# Editing a minibinder against an RnfH family protein

The target is an RnfH family protein from Pseudomonadota.

Target sequence: MGDALLLACCVMQSDYRLLHYDLDLVLPCTLESVLLALQSRGWIDSDQRYGYAVYGRRVKGADLLYPGDRLDCVLDLSSTPIERRRALALKRKNR

Starting binder: MSLSLEERKKELEKIEKEFKEKVKKAVENGEEPEELLEDFLEEVAKVPELDDPEERVKFNKEIGDPLIEAGLEGFSAIIREILKNQ

Predicted structure:
Amino acid sequence: MGDALLLACCVMQSDYRLLHYDLDLVLPCTLESVLLALQSRGWIDSDQRYGYAVYGRRVKGADLLYPGDRLDCVLDLSSTPIERRRALALKRKNR
Amino acid sequence: MSLSLEERKKELEKIEKEFKEKVKKAVENGEEPEELLEDFLEEVAKVPELDDPEERVKFNKEIGDPLIEAGLEGFSAIIREILKNQ
């Protein structure tokens, strides 16, 4: 059982601006829990695909985040931006 | 393989500087700079962590976080300049 501590979060916007937030959380906790906290505060867009990393290492929903970690939420680490943009353009054509 | 504190700092500084140079070059050449973001994070992840957990946390707060931030902010600034000119 952990105490409430600060987790630093950096959230990349769709226009590539970086916004910085501090979350008070009982740590360690899962990435999934962190994302729910970010969503509940309106600090992350649930419609945007993100890649999540701590010190460059990719993290997934069940992975734990620890006191002192910095979570980087960046646009779509798992697929190319070209493929993402092409998929969106194709979807518009098929409406 | 482990690195001293100074060696890890130098490696991260090199990665941050090279990343920003690569992003500028990609823009100049009409290439997709967004793919370089994933490469940057992967290069950071490859640099061995300090062995001692307390030194690791202190290093990351004092040196690691600012260097990663400088890389991401540099990427953001370069990309946003491209978007501004479209």
């Amino acid at each position: 059982m952990g105490d409430a501590l600060l987790l630093a979060c950096c959230v990349m916007q769709s226009d590539y601006r970086l916004l910085h937030y501090d979350l008070d959380l009982v740590l360690p906790c899962t990435l999934e829990s962190v994302l729910l906290a970010l969503q509940s505060r309106g600090w992350i867009d649930s419609d945007q695909r993100y890649g999540y990393a701590v010190y460059g290492r990719r993290v997934k929903g069940a992975d734990l985040l620890y006191p002192g970690d910095r979570l980087d939420c960046v646009l779509d680490l798992s697929s190319t931006p070209i493929e993402r943009r092409r998929a969106l353009a194709l979807k518009r054509k098929n409406r | 393989m482990s690195l001293s504190l100074e060696e890890r700092k130098k490696e991260l500084e090199k990665i941050e500087k090279e990343f920003k140079e690569k992003v500028k070059k990609a823009v100049e050449n009409g290439e997709e700079p967004e793919e370089l973001l994933e490469d940057f994070l992967e290069e950071v992840a490859k640099v061995p962590e300090l062995d001692d957990p307390e030194e690791r946390v202190k290093f990351n707060k004092e040196i690691g976080d600012p260097l990663i931030e400088a890389g991401l902010e540099g990427f953001s600034a370069i990309i946003r300049e491209i978007l501004k000119n479209q």

All structures and effects on binding described here are computational predictions, not measurements.

## E49A

Might the E49A variant be expected to bind the target more poorly?

No; it should bind better, and it becomes the parent, the design on which further edits are made. Binder E49 sits in a loop and only grazes target Y55, while alanine makes no lasting contact. These contacts do not explain the gain.

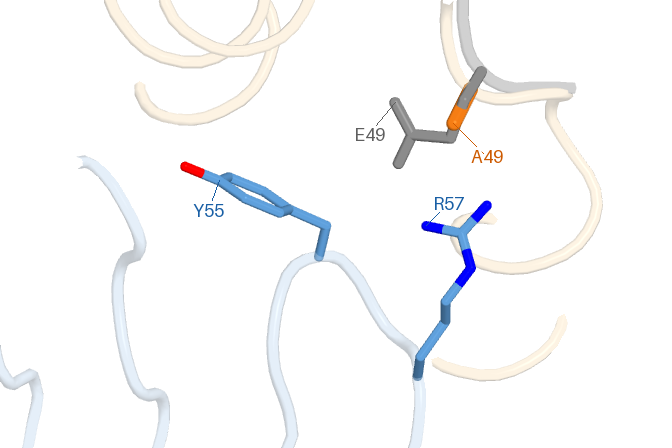
E49A near target Y55 and R57, with the old side chain gray, the new one orange and target residues blue. Throughout, dashed lines are the polar contacts of just the one model drawn; the discussion ignores those that don't recur across predictions.

## A45W

Is A45W likely to be harmful to binding?

Yes, likely harmful. In binder helix 2, alanine and tryptophan both rest against target loop residues G56 and R57. The large ring finds no new partner, which suggests a close fit with little use for bulk.

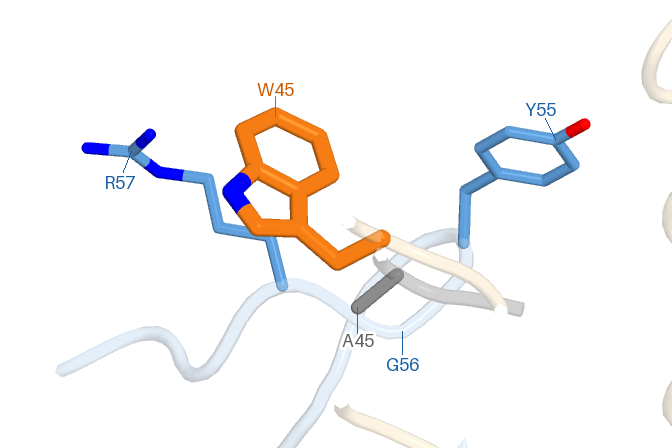
A45W with target Y55, G56 and R57.

## L72N and R80P

Do L72N and R80P bring about stronger predicted binding than the parent's?

No, predicted binding weakens sharply, and the binder cannot be placed reliably. In the parent's helix 3, L72 lies against target D72, and R80 against target Y16 and R17. Asparagine removes nonpolar surface and proline can disrupt a helix, so either could be responsible.

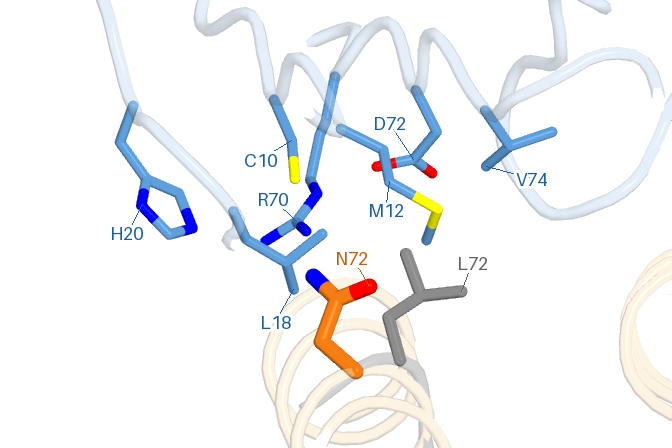
L72N laid onto the parent's pose, with target residues including M12, D72 and V74.

## L41I

Does the L41I variant outperform the parent in predicted binding?

No, it underperforms. Isoleucine keeps this helix 2 leucine's contacts with target G56 and V74. Binder L72 gains target V74, but binder V44 loses target Y55. Branching closer to the backbone may disturb the neighboring fit.

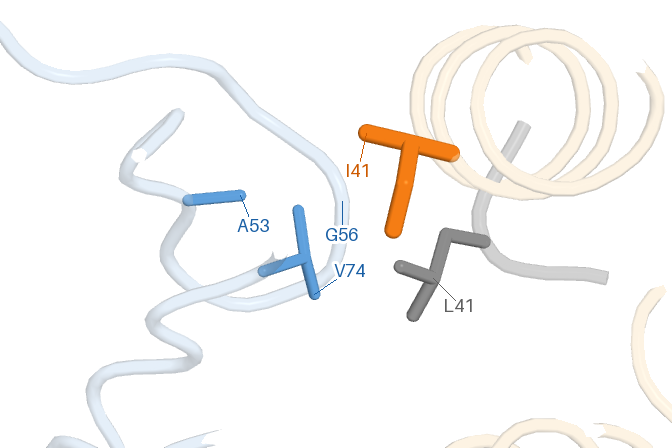
L41I with target A53, G56 and V74.

## L37H and R80F

Were the binder to carry L37H and R80F, how would it fare relative to the parent?

Likely far worse, with no dependable binding arrangement. L37, in helix 2, covers target M12, V74 and L77, a nonpolar patch that probably suits histidine poorly. R80F removes a positive charge near target R17, but its separate effect is unknown.

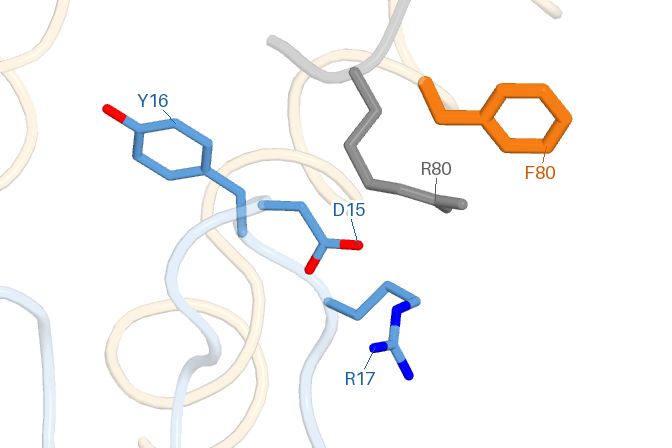
R80F laid onto the parent's pose, with target D15, Y16 and R17.

## L41Q and A45M

Might the variant with L41Q and A45M be expected to bind more poorly?

Yes, much poorer binding is expected. Leucine nestles against target G56 and V74, whereas polar glutamine only brushes target A53 and V74. M45 keeps alanine's partners, target G56 and R57. Lost nonpolar contact and added bulk may both contribute.

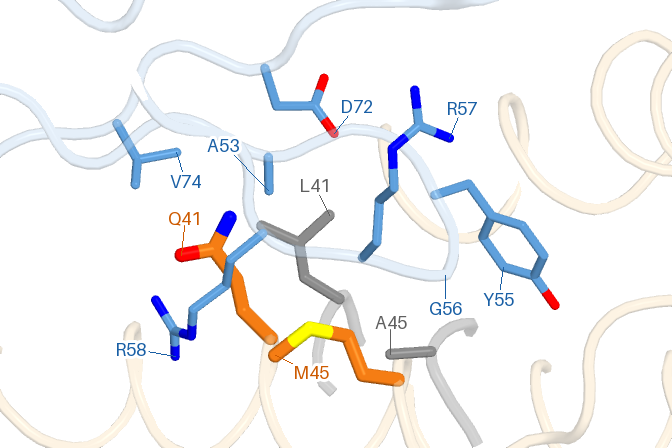
L41Q and A45M with target residues including A53, G56, R57 and V74.

## L72K

Is L72K likely to be harmful to binding?

Yes, likely very harmful, and the binder's placement becomes uncertain. Because the leucine touches target D72, lysine might seem to offer a salt bridge. The result suggests that nonpolar contact with the target's strands matters more here than an opposite charge.

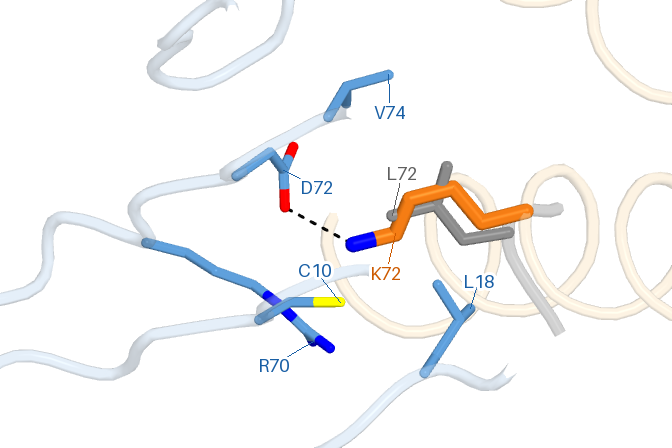
L72K with target C10, L18, R70, D72 and V74.

## L41V and I79Q

Do L41V and I79Q bring about stronger predicted binding than the parent's?

No, predicted binding weakens. The shorter valine keeps target G56 but loses V74, and binder V44 loses target Y55. In helix 3, Q79 stays against target Y16 and adds a hydrogen bond to it. That bond may not make up for the lost nonpolar surface.

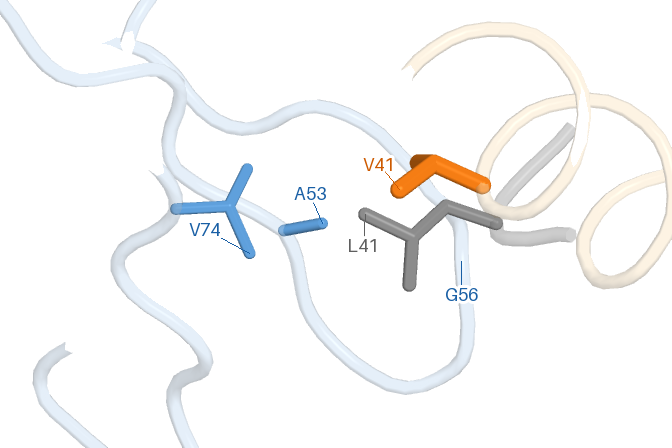
L41V with target A53, G56 and V74.

## A45F

Does the A45F variant outperform the parent in predicted binding?

No, it underperforms. Phenylalanine touches the same target G56 and R57 as alanine, while target V74 trades contact with binder L37 for binder L72. As with tryptophan, the ring may be too large to let helix 2 settle against the loop.

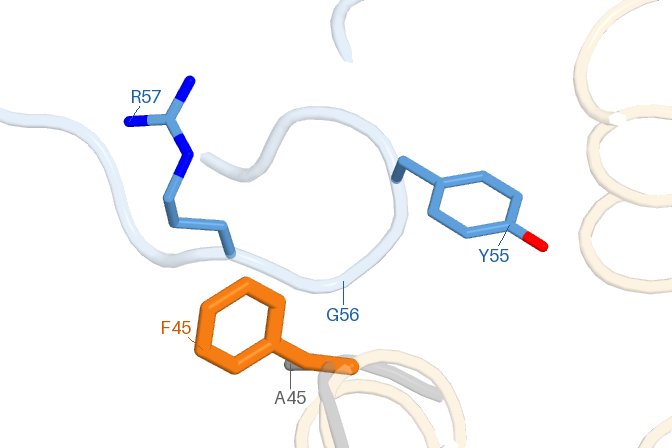
A45F with target Y55, G56 and R57.

## L41E and V44I

Were the binder to carry L41E and V44I, how would it fare relative to the parent?

Likely worse. E41 touches target A53 and hydrogen-bonds to the backbone of target G56, but it loses V74 and brings a negative charge near target D72. Further along helix 2, I44 keeps valine's contact with target G56 but loses Y55. Repulsion and a poorer fit are both plausible causes.

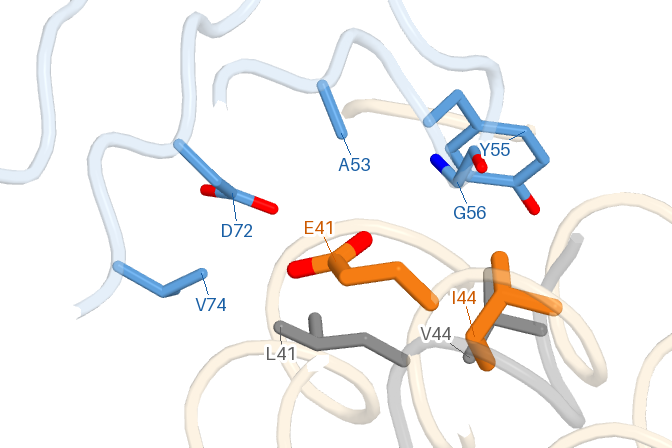
L41E and V44I with target A53, Y55, G56, D72 and V74.

## E69Q and L72F

Might the variant with E69Q and L72F be expected to bind more poorly?

No; it should bind better, and it becomes the parent, retaining E49A. In helix 3, Q69 keeps glutamate's hydrogen bond to target H20 and replaces the salt bridge to target R70 with a hydrogen bond. F72 extends leucine's contact with target D72 to M12 and V74, plausibly covering this largely nonpolar surface more fully.

Elsewhere, binder L41 gains target A53, binder V57 reaches target P67, and binder N60 hydrogen-bonds to the backbone of target G68, though binder L83 leaves target Y16. Neither edit can be credited alone.

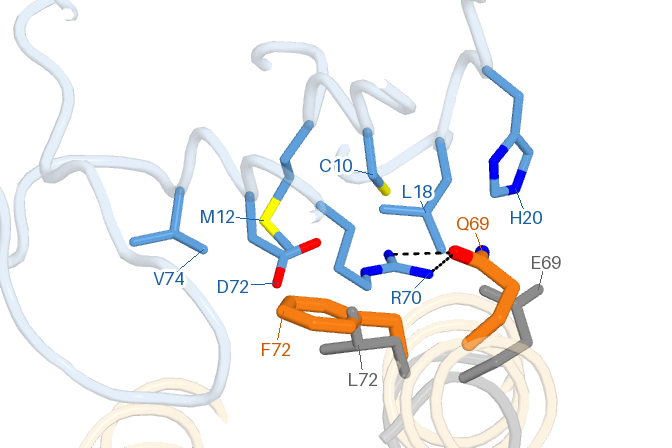
E69Q and L72F with target residues including M12, H20, R70, D72 and V74.

## L41I and Q69E

Are L41I and Q69E together likely to be harmful to binding?

Yes, likely harmful. Binder residue 41 keeps target G56 and trades A53 for R58 and V74. E69 retains the hydrogen bond to target H20, but loses the one to R70 without restoring the salt bridge. Binder F72 also loses target M12. Since L41I was unfavorable alone, this does not establish that glutamine beats glutamate.

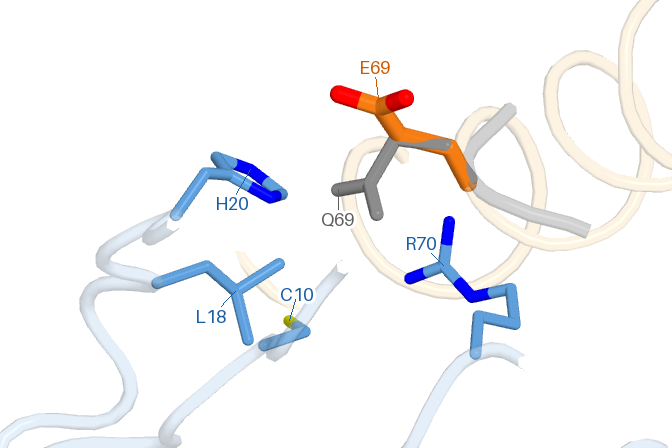
Q69E with target C10, L18, H20 and R70.

## E32I

Does E32I bring about stronger predicted binding than the parent's?

No, predicted binding weakens. E32, in a binder loop, rests against target P81, while isoleucine finds no steady partner. Nearby, binder E34 loses its contact with target Y16 and its salt bridge to target R85. The glutamate may help position this edge of the interface.

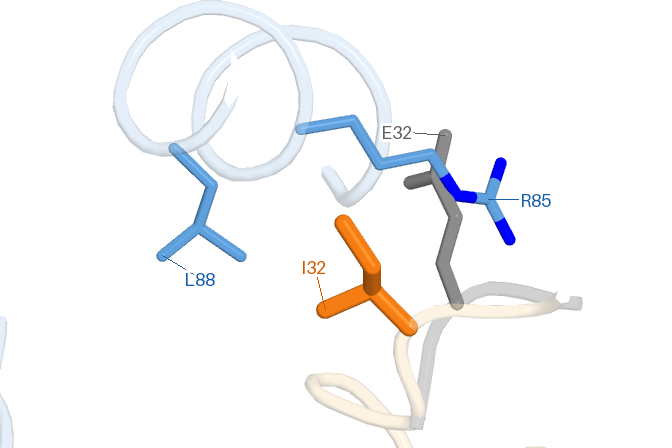
E32I with target R85 and L88, the old binder laid onto the new pose.

## D65Q and S76A

Does the variant with D65Q and S76A outperform the parent in predicted binding?

No, it underperforms by a wide margin. In helix 3, Q65 still hydrogen-bonds to target Y55, but aspartate's backbone-mediated bonds with target Y55 and R70 disappear. A76 touches target Y16 but lacks serine's hydroxyl for bonding to that residue's backbone. Binder L37, L41 and V44 also lose contacts, suggesting that one or both short polar residues help seat the whole binder.

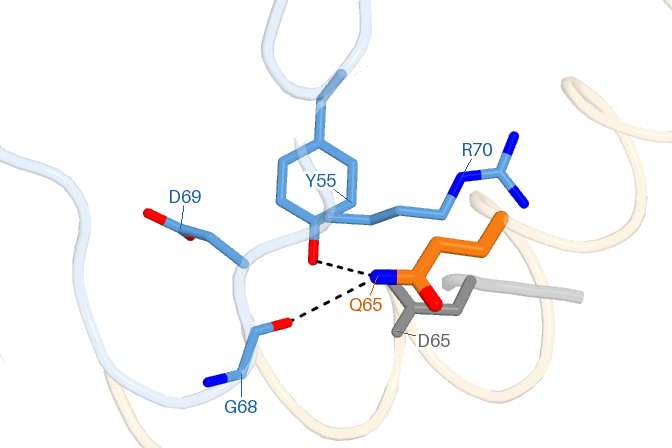
D65Q with target Y55, G68, D69 and R70.

## S76Q

Were the binder to carry S76Q, how would it fare relative to the parent?

Likely far worse. Glutamine spreads across target Y16, R17 and L18 but loses serine's hydrogen bond to the Y16 backbone. Binder F72 loses target M12, and binder E73 its bond to target H20. Alanine also lacked the backbone bond, so a short hydrogen-bonding side chain appears to be what fits.

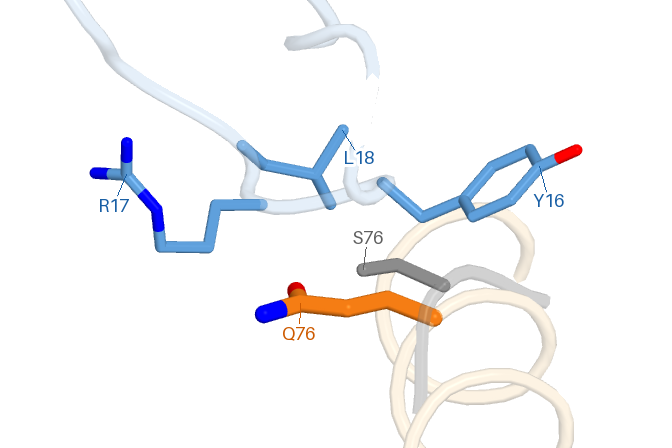
S76Q with target Y16, R17 and L18.

## V57L

Might the V57L variant be expected to bind the target more poorly?

Yes, poorer binding is expected. This helix 3 valine touches target loop residues P67 and G68, whereas leucine keeps only G68. Binder N60 and D65 lose backbone hydrogen bonds with target G68 and Y55, respectively. The longer side chain may nudge the helix out of place.

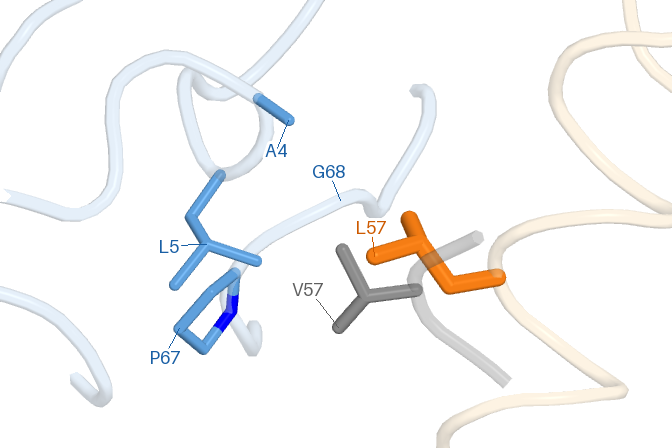
V57L with target A4, L5, P67 and G68.

## E34T and V44S

Are E34T and V44S together likely to be harmful to binding?

Yes, likely very harmful, and the binder shifts on the target. In helix 2, T34 touches target L77 but gives up glutamate's contacts with target Y16 and P81 and its salt bridge to R85. S44 loses valine's hold on target Y55 and G56. Losing either the charge pair or the nonpolar contact could explain the shift.

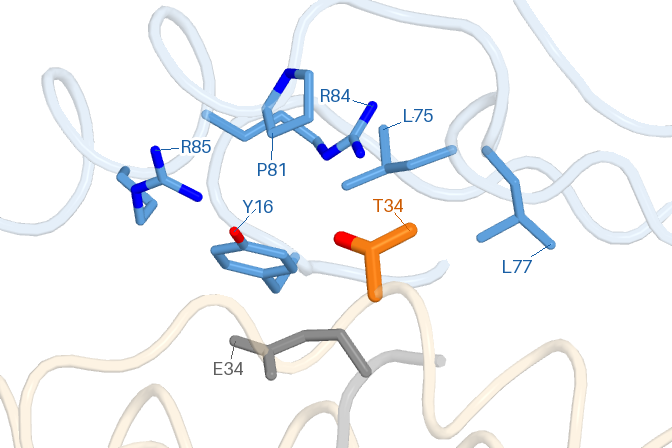
E34T with target residues including Y16, L77, P81 and R85.

## I68V and E73V

Do I68V and E73V bring about stronger predicted binding than the parent's?

No, predicted binding weakens greatly, and no reliable placement emerges. In the parent's helix 3, I68 lies against target Y55 and R70, while E73 touches target L18 and hydrogen-bonds to H20. Valine shortens the first side chain and removes the second's polar group; their separate effects are unknown.

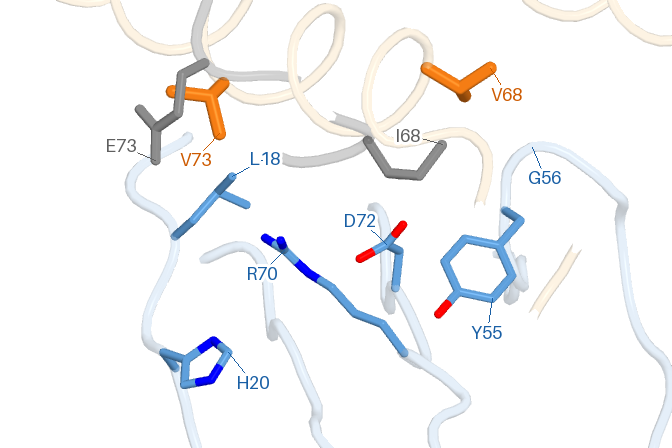
I68V and E73V with target residues including L18, H20, Y55 and R70.

## The best design overall

The best design carries E49A, E69Q and L72F. It is predicted to bind better than the starting binder, with a confidently modelled interface.

Final sequence: MSLSLEERKKELEKIEKEFKEKVKKAVENGEEPEELLEDFLEEVAKVPALDDPEERVKFNKEIGDPLIQAGFEGFSAIIREILKNQ

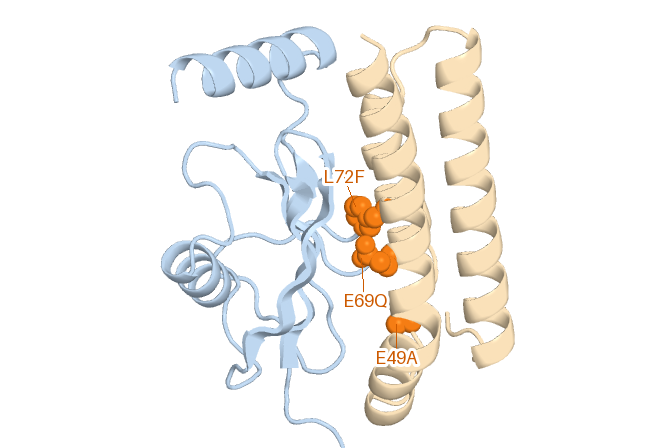
The final complex, with the target pale blue, the binder pale orange and side chains that differ from the start as orange spheres.

## What this target wants from a binder

The predictions favor nonpolar side chains against the target's strands around M12, A53 and V74: leucine at binder positions 37 and 41, and phenylalanine at 72, tested together with Q69. Against the target's loops they favor a close fit, with binder V44, A45 and I68 around target Y55 and G56, and binder V57 at target P67. Binder F75 and I79 cover target Y16, and alanine is preferred to glutamate at binder position 49.

The favored polar groups are precisely placed. Binder S76 bonds to the backbone of target Y16, binder D65 to target Y55 and R70, and binder Q69 and E73 to target H20. Binder E34 and E38 form salt bridges with target R85 and R58, and binder E32 appears to support that edge of the interface. Several of these residues were changed only in pairs, and E38 and F75 not at all, so their individual importance is less certain.

The predictions argue against large rings at binder position 45, lysine at 72, and longer side chains at 57 and 76. Every design replacing L41 fares worse, even with isoleucine. Designs that put polar residues at 37, 44 or 72 fare far worse, so the existing nonpolar contacts appear worth preserving.